Review of a nanobody design against a DUF1850 domain-containing protein

The target is a DUF1850 domain-containing protein from Bacillales, possibly a single domain of a larger protein. Its modelled binding site spans strands and loops, combining acidic side chains, exposed backbone and some hydrophobic surface.

Target sequence: MHHFMKKYAAILAGLTLLFWSLQANQTPELTITSNKTNEILWSKPVEQGDLFTIRFTHSVERTEVDEVLRIGDGNLVIDSTIYESFGAGLPFDIEEGQKMKTEDGKVTIENINREIPFMDLFIGQVIANHTLIIEEEEIPLKSLSEPGTSVRFSVTDESRVQSFFRRLLQFE

Starting nanobody sequence: QVQLVESGGGLVQVGGSLRLSCVVSGSYSGIYSIGWYRQAPGKRREMVADITNYDNPNYAGSVKGRFTISRDNAKKTSYLQMNNVKPEDTGVYYCRLNSRSKYWGQGTQVTVSS

Modelled complex:
């Protein structure tokens, strides 16, 4: 009896320590949340300094635009914007510290470096085709939420255990 | 396909200076950042400094004002100048290239001794 209870208590203590280690080992995640339902639609573990891009088609110029963002310290940072060249003059007023560069038929506004706590985005209904590009993934936002709805990009802290259970519950 | 080789690590006394180098080889294109991350024993890897190919450097708060990241495009090399080092700067320093994929070097040990 005493040996069995000691062995059982040691196993429970070990499982508790493992659970605590997994909870304490929280990592930031880039999270897309529905502004309508508050459900997490997509998430990915990230590190400060990671880059991602929101690509869309400009409604007026009908050309591709890339918004390049960076994972900050609990926030997002707008790094640069890349436009395909226009036939008509460029519509840019460059703020102090920003730099305009033209290369390979594209115009880039560099060094924007604007911190934002989150980014809200309407999913385009017609031509915008907003797409998240992160590492080797390209995710059309319309695959996450219906066009005409709004989503929020944010950096959240989530444990590996919480992330696992959240993903598991979303598959039903 | 992309390879990163770090050098310049070693033993340094508190308050001293050390310069790390990272040579990048292989093909990559588009938007990228190159930076330095470190990991102390029993701790999570953390960003130290990085810089995008649009020349906006970013630093962890713990190293701001002491460390400087730079790059030399002609040599495909990134540098981390570590000044006024502290014991908490001890760890393995990894160079990273972040583009459509993440590429890591093998790491170089920095040990700060009193």
């Amino acid at each position: 009896m005493h040996h069995f209870m000691k062995k059982y208590a040691a196993i429970l203590a070990g499982l508790t320590l493992l659970f605590w280690s997994l909870q304490a080992n929280q990592t930031p995640e880039l999270t897309i949340t529905s502004n309508k339902t508050n459900e997490i639609l997509w998430s990915k573990p990230v590190e400060q300094g990671d880059l991602f891009t929101i690509r869309f088609t400009h409604s007026v110029e009908r050309t591709e635009v890339d918004e390049v963002l960076r994972i900050g310290d609990g926030n997002l940072v707008i790094d640069s914007t890349i436009y395909e060249s226009f036939g008509a003059g460029l519509p840019f007023d460059i703020e102090e510290g920003q730099k305009m560069k033209t290369e390979d038929g594209k115009v880039t506004i560099e060094n924007i470096n604007r911190e934002i706590p989150f980014m809200d985005l309407f999913i385009g209904q017609v031509i915008a085709n907003h797409t998240l590009i992160i590492e080797e993934e390209e995710i059309p936002l319309k695959s996450l939420s219906e066009p005409g709805t709004s989503v929020r990009f944010s950096v959240t802290d989530e444990s590996r255990v919480q992330s696992f259970f959240r993903r598991l519950l979303q598959f039903e | 396909q992309v390879q990163l080789v770090e050098s310049g690590g070693g033993l340094v006394q508190v308050g001293g200076s050390l310069r790390l180098s990272c040579v990048v080889s292989g093909s990559y294109s588009g938007i990228y950042s190159i930076g330095w991350y470190r990991q102390a024993p029993g701790k999570r890897r953390e960003m130290v400094a990085d810089i995008t190919n649009y020349d906006n450097p970013n630093y962890a708060g713990s190293v701001k004002g002491r460390f400087t990241i730079s790059r030399d495009n002609a040599k495909k090399t990134s540098y981390l100048q570590m000044n006024n080092v502290k014991p908490e700067d001890t760890g393995v320093y990894y160079c990273r290239l972040n583009s459509r994929s993440k590429y890591w070097g093998q790491g170089t040990q920095v040990t700060v001794s009193s």

All structures and effects on binding described here come from computation, and none has been measured. Residues are numbered sequentially along each chain, without an antibody numbering scheme.

In the starting model, binder R45, R96 and K102 form salt bridges within an acidic patch made of target E47, D50 and E135. Binder I31 in CDR1 rests on target V68 and I82, while CDR2 lies across target R70, E110 and N113. Each candidate is built on and compared with the reference, the best design so far, which is initially the starting nanobody.

The first candidate changes I to A at position 31, S to R at position 33 and N to A at position 58. Binder I31 sits against target V68 and I82, while S33 grazes target G49 and L51, and N58 target Q48 and R70. The result is a large predicted loss, with no reliable binding pose. Lost hydrophobic contact or an arginine near target R70 could each contribute.

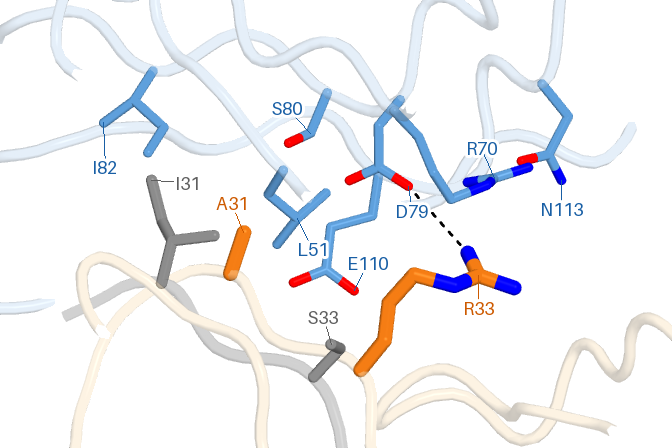
S to R at position 33 and I to A at position 31 near target L51, R70 and I82, with old side chains gray, new ones orange and target residues blue. The close-ups each come from a single predicted structure, whose polar contacts are dashed; the text goes by what most predictions agree on, which may be fewer bonds.

Next come Y to W at position 32, N to A at position 56 and R to G at position 96. Binder Y32 brushes target L51, N56 hydrogen-bonds to target N113, and R96 engages target E47, D50 and the G49 backbone. This candidate comes out far behind in the prediction and cannot be placed confidently. Removing the arginine's salt bridges is a plausible cause, though it is not isolated here.

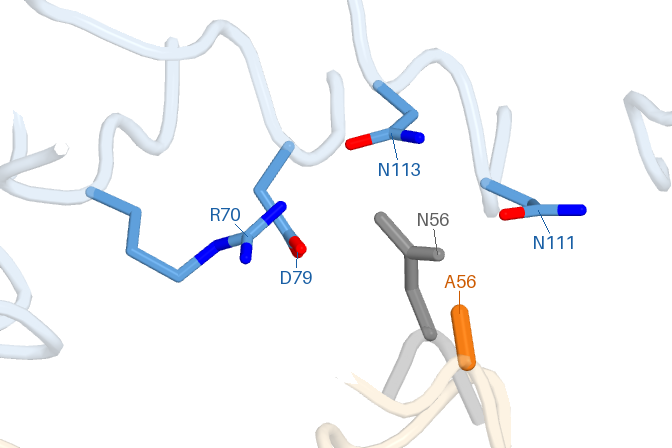
N to A at position 56, overlaid on the reference pose near target N111 and N113.

Another candidate combines S to V at position 33, N to Q at position 56 and N to L at position 98. Binder N56 bonds to target N113, while S33 and N98 lightly touch the target strand around G49 and L51. The combination is computed to be strongly unfavorable. No dependable pose emerges, so the contacts cannot say which substitution is responsible.

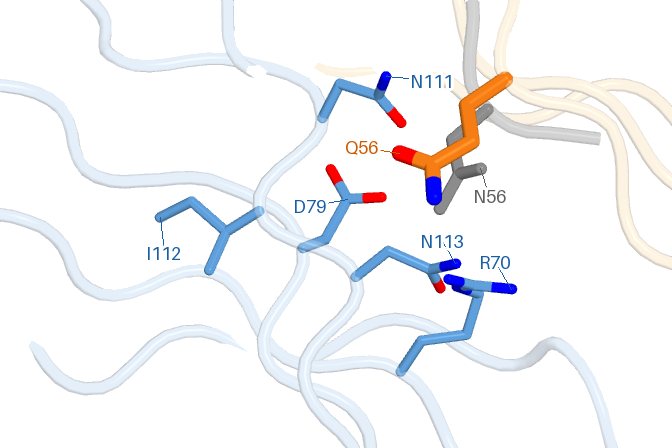
N to Q at position 56, overlaid on the reference pose near target D79, N111 and N113.

A single substitution, N to S at position 98, alters a CDR3 residue that skims target G49, D50 and L51. It comes out ahead in the prediction and becomes the reference. The serine still only grazes target G49 and L51, but contacts shift elsewhere. Binder Y54 and N56 gain target N111, and binder R100 gains target I133, while packing against target S80, T108 and N113 disappears. The smaller side chain may let the loops settle differently.

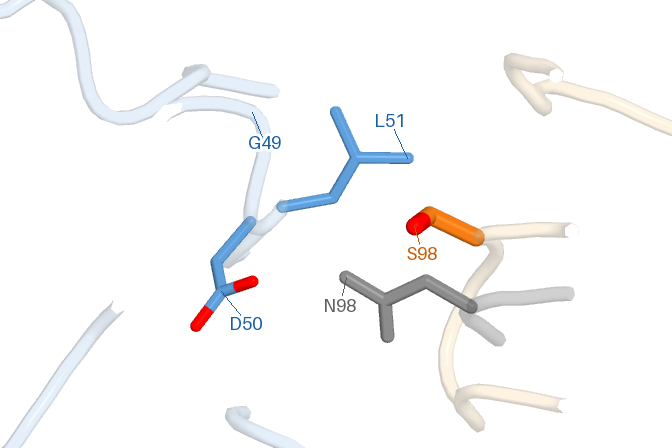
N to S at position 98 beside target G49, D50 and L51.

With S98 carried forward, CDR2 receives D to E at position 50, N to L at position 53 and Y to M at position 54. Binder D50 just reaches target G49, N53 has no stable partner, and Y54 lies against target D79, E110 and N111, hydrogen-bonding to D79. A large predicted loss follows, and the pose is uncertain. Methionine lacks both the ring and the hydroxyl of tyrosine, which may matter on this polar surface.

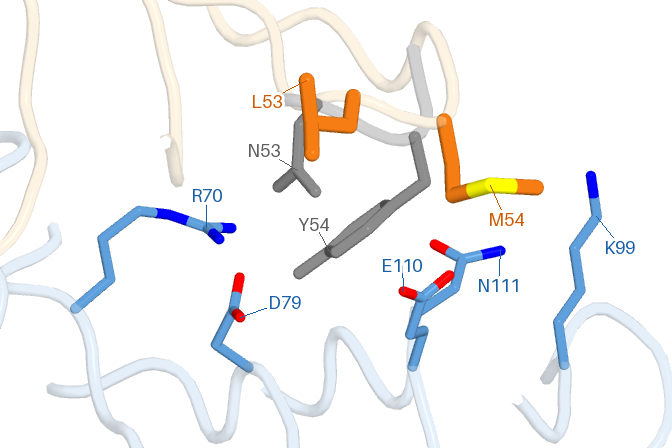
Y to M at position 54 and N to L at position 53, overlaid on the reference pose near target D79, E110 and N111.

The next set is I to T at position 34, N to I at position 56 and R to L at position 100. Binder I34 makes no lasting contact, N56 bonds to target N111, and R100 meets target I133 and E135 and pairs with E138. The prediction puts this candidate far behind, without a trustworthy pose. Placing hydrophobic side chains opposite polar partners is one likely cost.

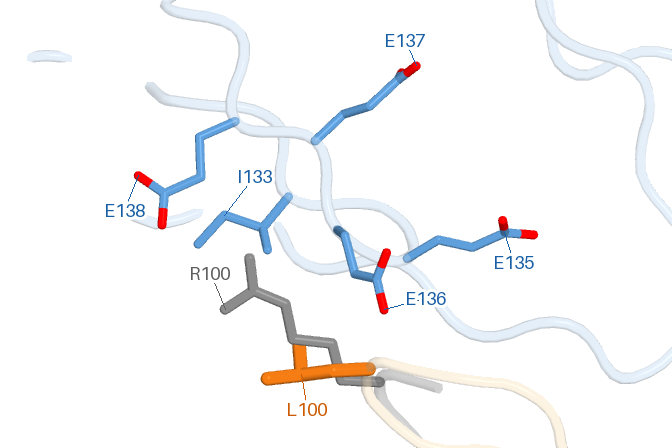
R to L at position 100 near target I133, E135 and E138.

Three side chains are then trimmed: D to G at position 55, R to A at position 100 and S to G at position 101. Of these, only R100 steadily contacts the target in this reference, at I133, E135 and E138. The set is computed to be highly unfavorable. Binder A100 makes backbone hydrogen bonds with target E135 and E136, but the salt bridge is gone, as is packing on target T27 and N111. The glycines may also make the loops too flexible.

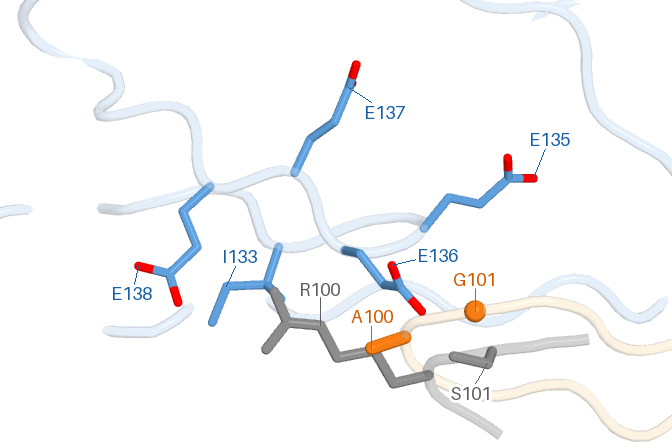
R to A at position 100 and S to G at position 101 beside target E135, E136 and E138.

A further candidate carries Y to R at position 54, N to P at position 56 and S to Y at position 99. Binder Y54 contacts target D79, E110 and N111, N56 bonds to that same N111, and S99 brushes target L51. The predicted loss is large, leaving no clear pose. Proline removes the side-chain amide and restricts the backbone, so it could distort CDR2, although either other change may contribute.

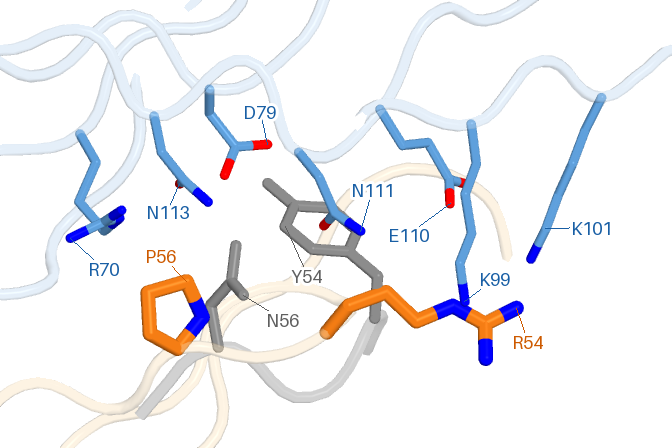
Y to R at position 54 and N to P at position 56 near target D79, E110 and N111.

The following candidate has G to S at position 30, S to V at position 33 and R to K at position 100. Binder G30 has no regular partner, S33 grazes target G49, and R100 engages target I133, E135 and E138. This is a predicted gain, and all three substitutions enter the reference. V33 now nestles against target L51 and R70, and binder N56 regains target N113. S30 makes no steady contact, and K100 only skims target E135 and E136. Valine's added nonpolar contact is the most visible explanation, but its effect is not isolated.

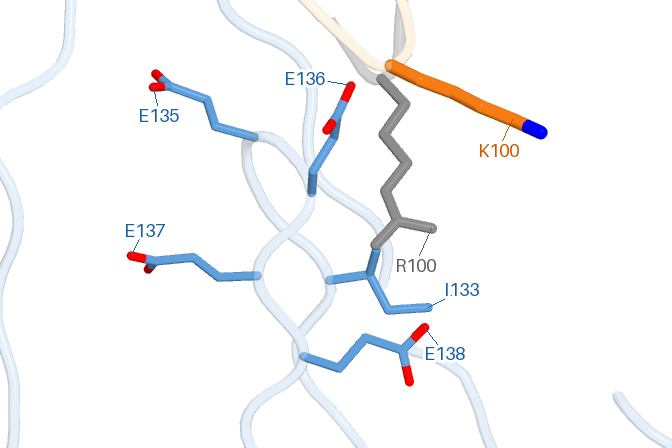
R to K at position 100 near target E135, E136 and E138.

S to T at position 99 adds a methyl group to a residue in glancing contact with target L51. The prediction is essentially unchanged, and the reference stays. Threonine touches L51 just as lightly. Binder S98 gains a hydrogen bond to the target G49 backbone while binder S101 loses one to target E136, changes that may offset each other.

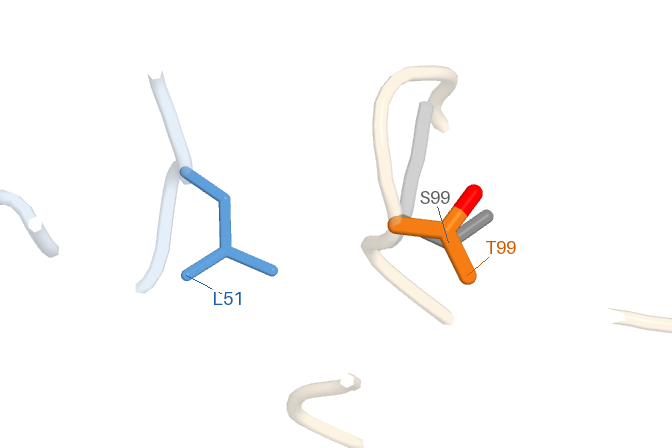
S to T at position 99 beside target L51.

Next are D to K at position 50, R to P at position 96 and S to K at position 101. Binder D50 brushes target Q48 and G49, R96 pairs with target E47 and D50, and S101 bonds to target E136. The candidate falls far behind in the prediction and has no settled pose. Adding lysines elsewhere apparently cannot make up for losing R96, and proline may also disturb the base of CDR3.

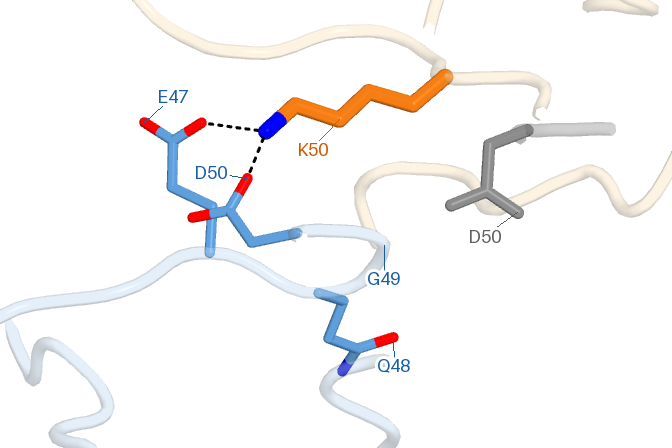
D to K at binder position 50 near target E47, Q48, G49 and D50.

N to S at position 53 changes a CDR2 residue with no persistent target contact. It is computed to be about neutral and is not kept. Serine also finds no partner, although neighboring Y54 picks up contact with target D79. This side chain probably contributes little to the interface.

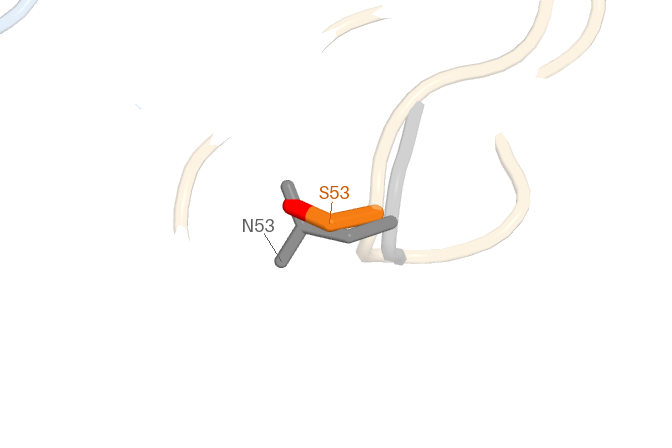
N to S at position 53, with no target residue close enough to draw.

N to I at position 56, now on its own, replaces a residue that hydrogen-bonds to target N111 and rests against N113. The substitution is computed to be unfavorable. Isoleucine scarcely reaches either asparagine, and new hydrogen bonds from binder Y54 to target D79 and binder S98 to target G49 do not compensate. This spot appears to suit a polar amide, which can both donate and accept hydrogen bonds.

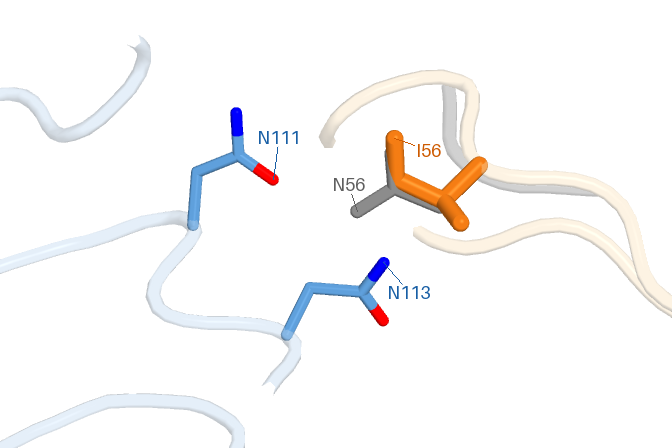
N to I at position 56 beside target N111 and N113.

Another combination is V to T at position 33, K to R at position 100 and S to A at position 101. Binder V33 leans on target L51 and R70, K100 skims target E135 and E136, and S101 bonds to that E136. It comes out behind in the prediction. T33 keeps target R70 and bonds to the G49 backbone but loses packing on L51. Binder R100 lies near the like-charged target R55, and A101 lacks the hydroxyl that bonded to target E136. Any of these could account for the loss.

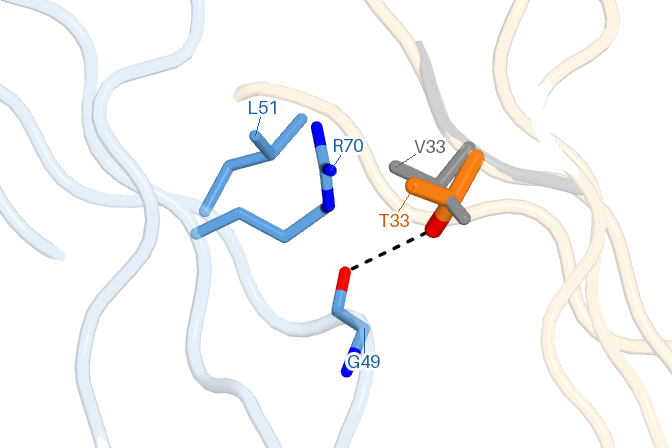
V to T at position 33 among target G49, L51 and R70.

R to A at position 96 removes the side chain that forms salt bridges with target E47 and D50 and a hydrogen bond with the G49 backbone. The outcome is a large predicted loss, and the binder can no longer be placed reliably. Because nothing else changes, this points to R96 as an anchor, probably because its guanidinium group supplies both positive charge and hydrogen-bond donors.

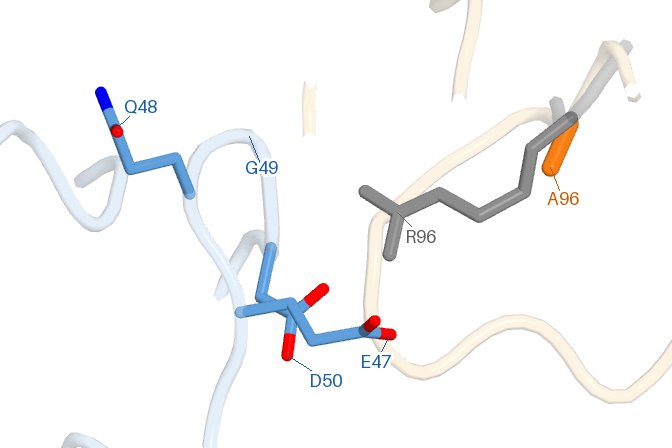
R to A at position 96, overlaid on the reference pose near target E47, G49 and D50.

The next candidate joins N to S at position 53, D to G at position 55 and S to T at position 99. Binder N53 and D55 have no stable partners, and S99 grazes target L51. It comes out about level in the prediction, so the reference stands. The new residues remain just as peripheral, while binder R44 gains a hydrogen bond to target T27. These positions seem to tolerate small side chains.

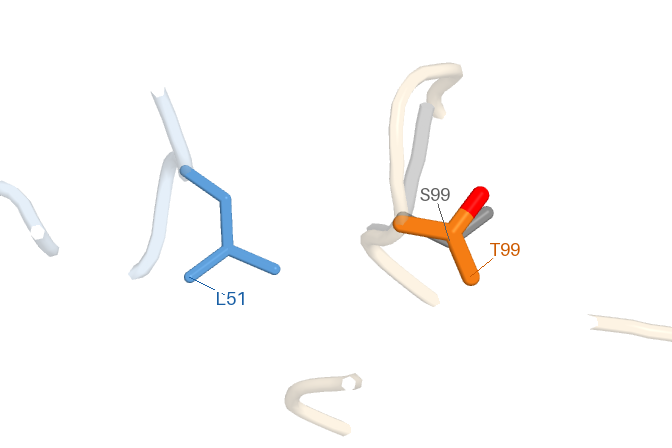
S to T at position 99 next to target L51.

V to T at position 33 is then combined with D to G at position 55 and S to G at position 101. Binder V33 contacts target L51 and R70, D55 has no steady partner, and S101 bonds to target E136. The set is computed to be strongly unfavorable. T33 again trades target L51 for a bond to the G49 backbone, G101 hardly reaches target E136, and binder W104 gains contact with target E47. Since G55 is tolerated in the previous candidate, suspicion falls on positions 33 and 101.

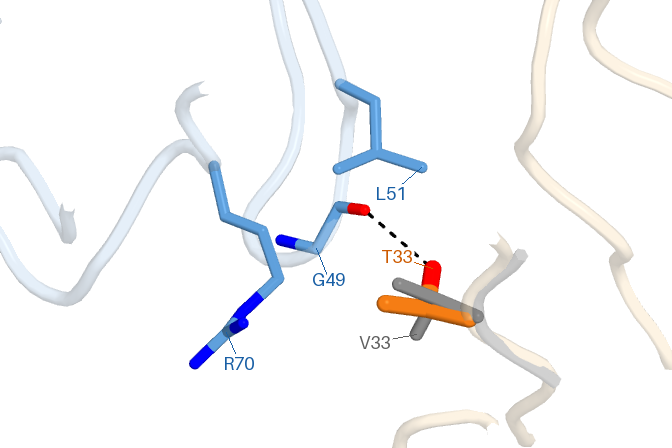
V to T at position 33 facing target G49, L51 and R70.

A further candidate makes V to S at position 33, S to Q at position 98 and S to A at position 101. Binder V33 rests on target L51 and R70, S98 skims target G49 through L51, and S101 bonds to target E136. The result is a predicted loss. Q98 fits against target D50 and L51, but S33 only brushes target G49 and A101 has no lasting contact. The glutamine's added contact may not repay what is given up, or its bulk may itself be unhelpful.

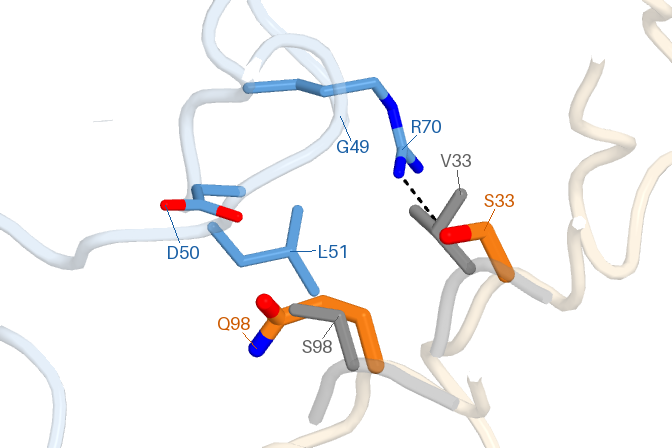
S to Q at position 98 and V to S at position 33 near target G49, D50, L51 and R70.

The best design overall carries G to S at position 30, S to V at position 33, N to S at position 98 and R to K at position 100. It comes out far ahead of the start in the prediction, with moderate confidence in the modelled interface.

Final sequence: QVQLVESGGGLVQVGGSLRLSCVVSGSYSSIYVIGWYRQAPGKRREMVADITNYDNPNYAGSVKGRFTISRDNAKKTSYLQMNNVKPEDTGVYYCRLSSKSKYWGQGTQVTVSS

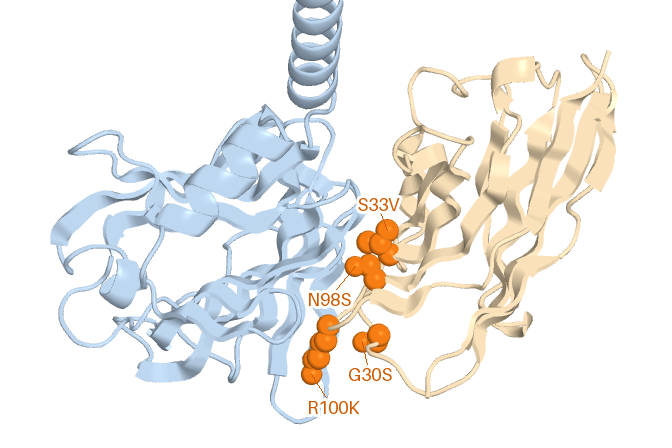
The whole final complex, with the target pale blue, the binder pale orange and side chains that differ from the start as orange spheres.

The predictions favor a binder that presents positive charge to target E47, D50 and E135. Binder R96 has the strongest support, while R45 and K102 join the same network but are never varied. Also untested are binder Y37 and M47 at target Q48, and binder R44 along target N25 to T27. Beside the charged patch, the models favor hydrophobic side chains in CDR1, with I31 on target V68 and I82 and V33 on target L51 and R70, although neither is changed alone.

Elsewhere, single substitutions favor asparagine over isoleucine at binder position 56, facing target N111 and N113, and a small serine at position 98. Combined substitutions suggest keeping binder Y54 against target E110 and N111, and the hydroxyl of binder S101 near target E136. Lysine is acceptable at binder position 100, and modest changes at 53, 55 and 99 make little predicted difference. The predictions argue against removing R96 or making position 56 hydrophobic and, less directly, against making position 33 polar or putting glycine or proline in place of loop residues that bond to the target.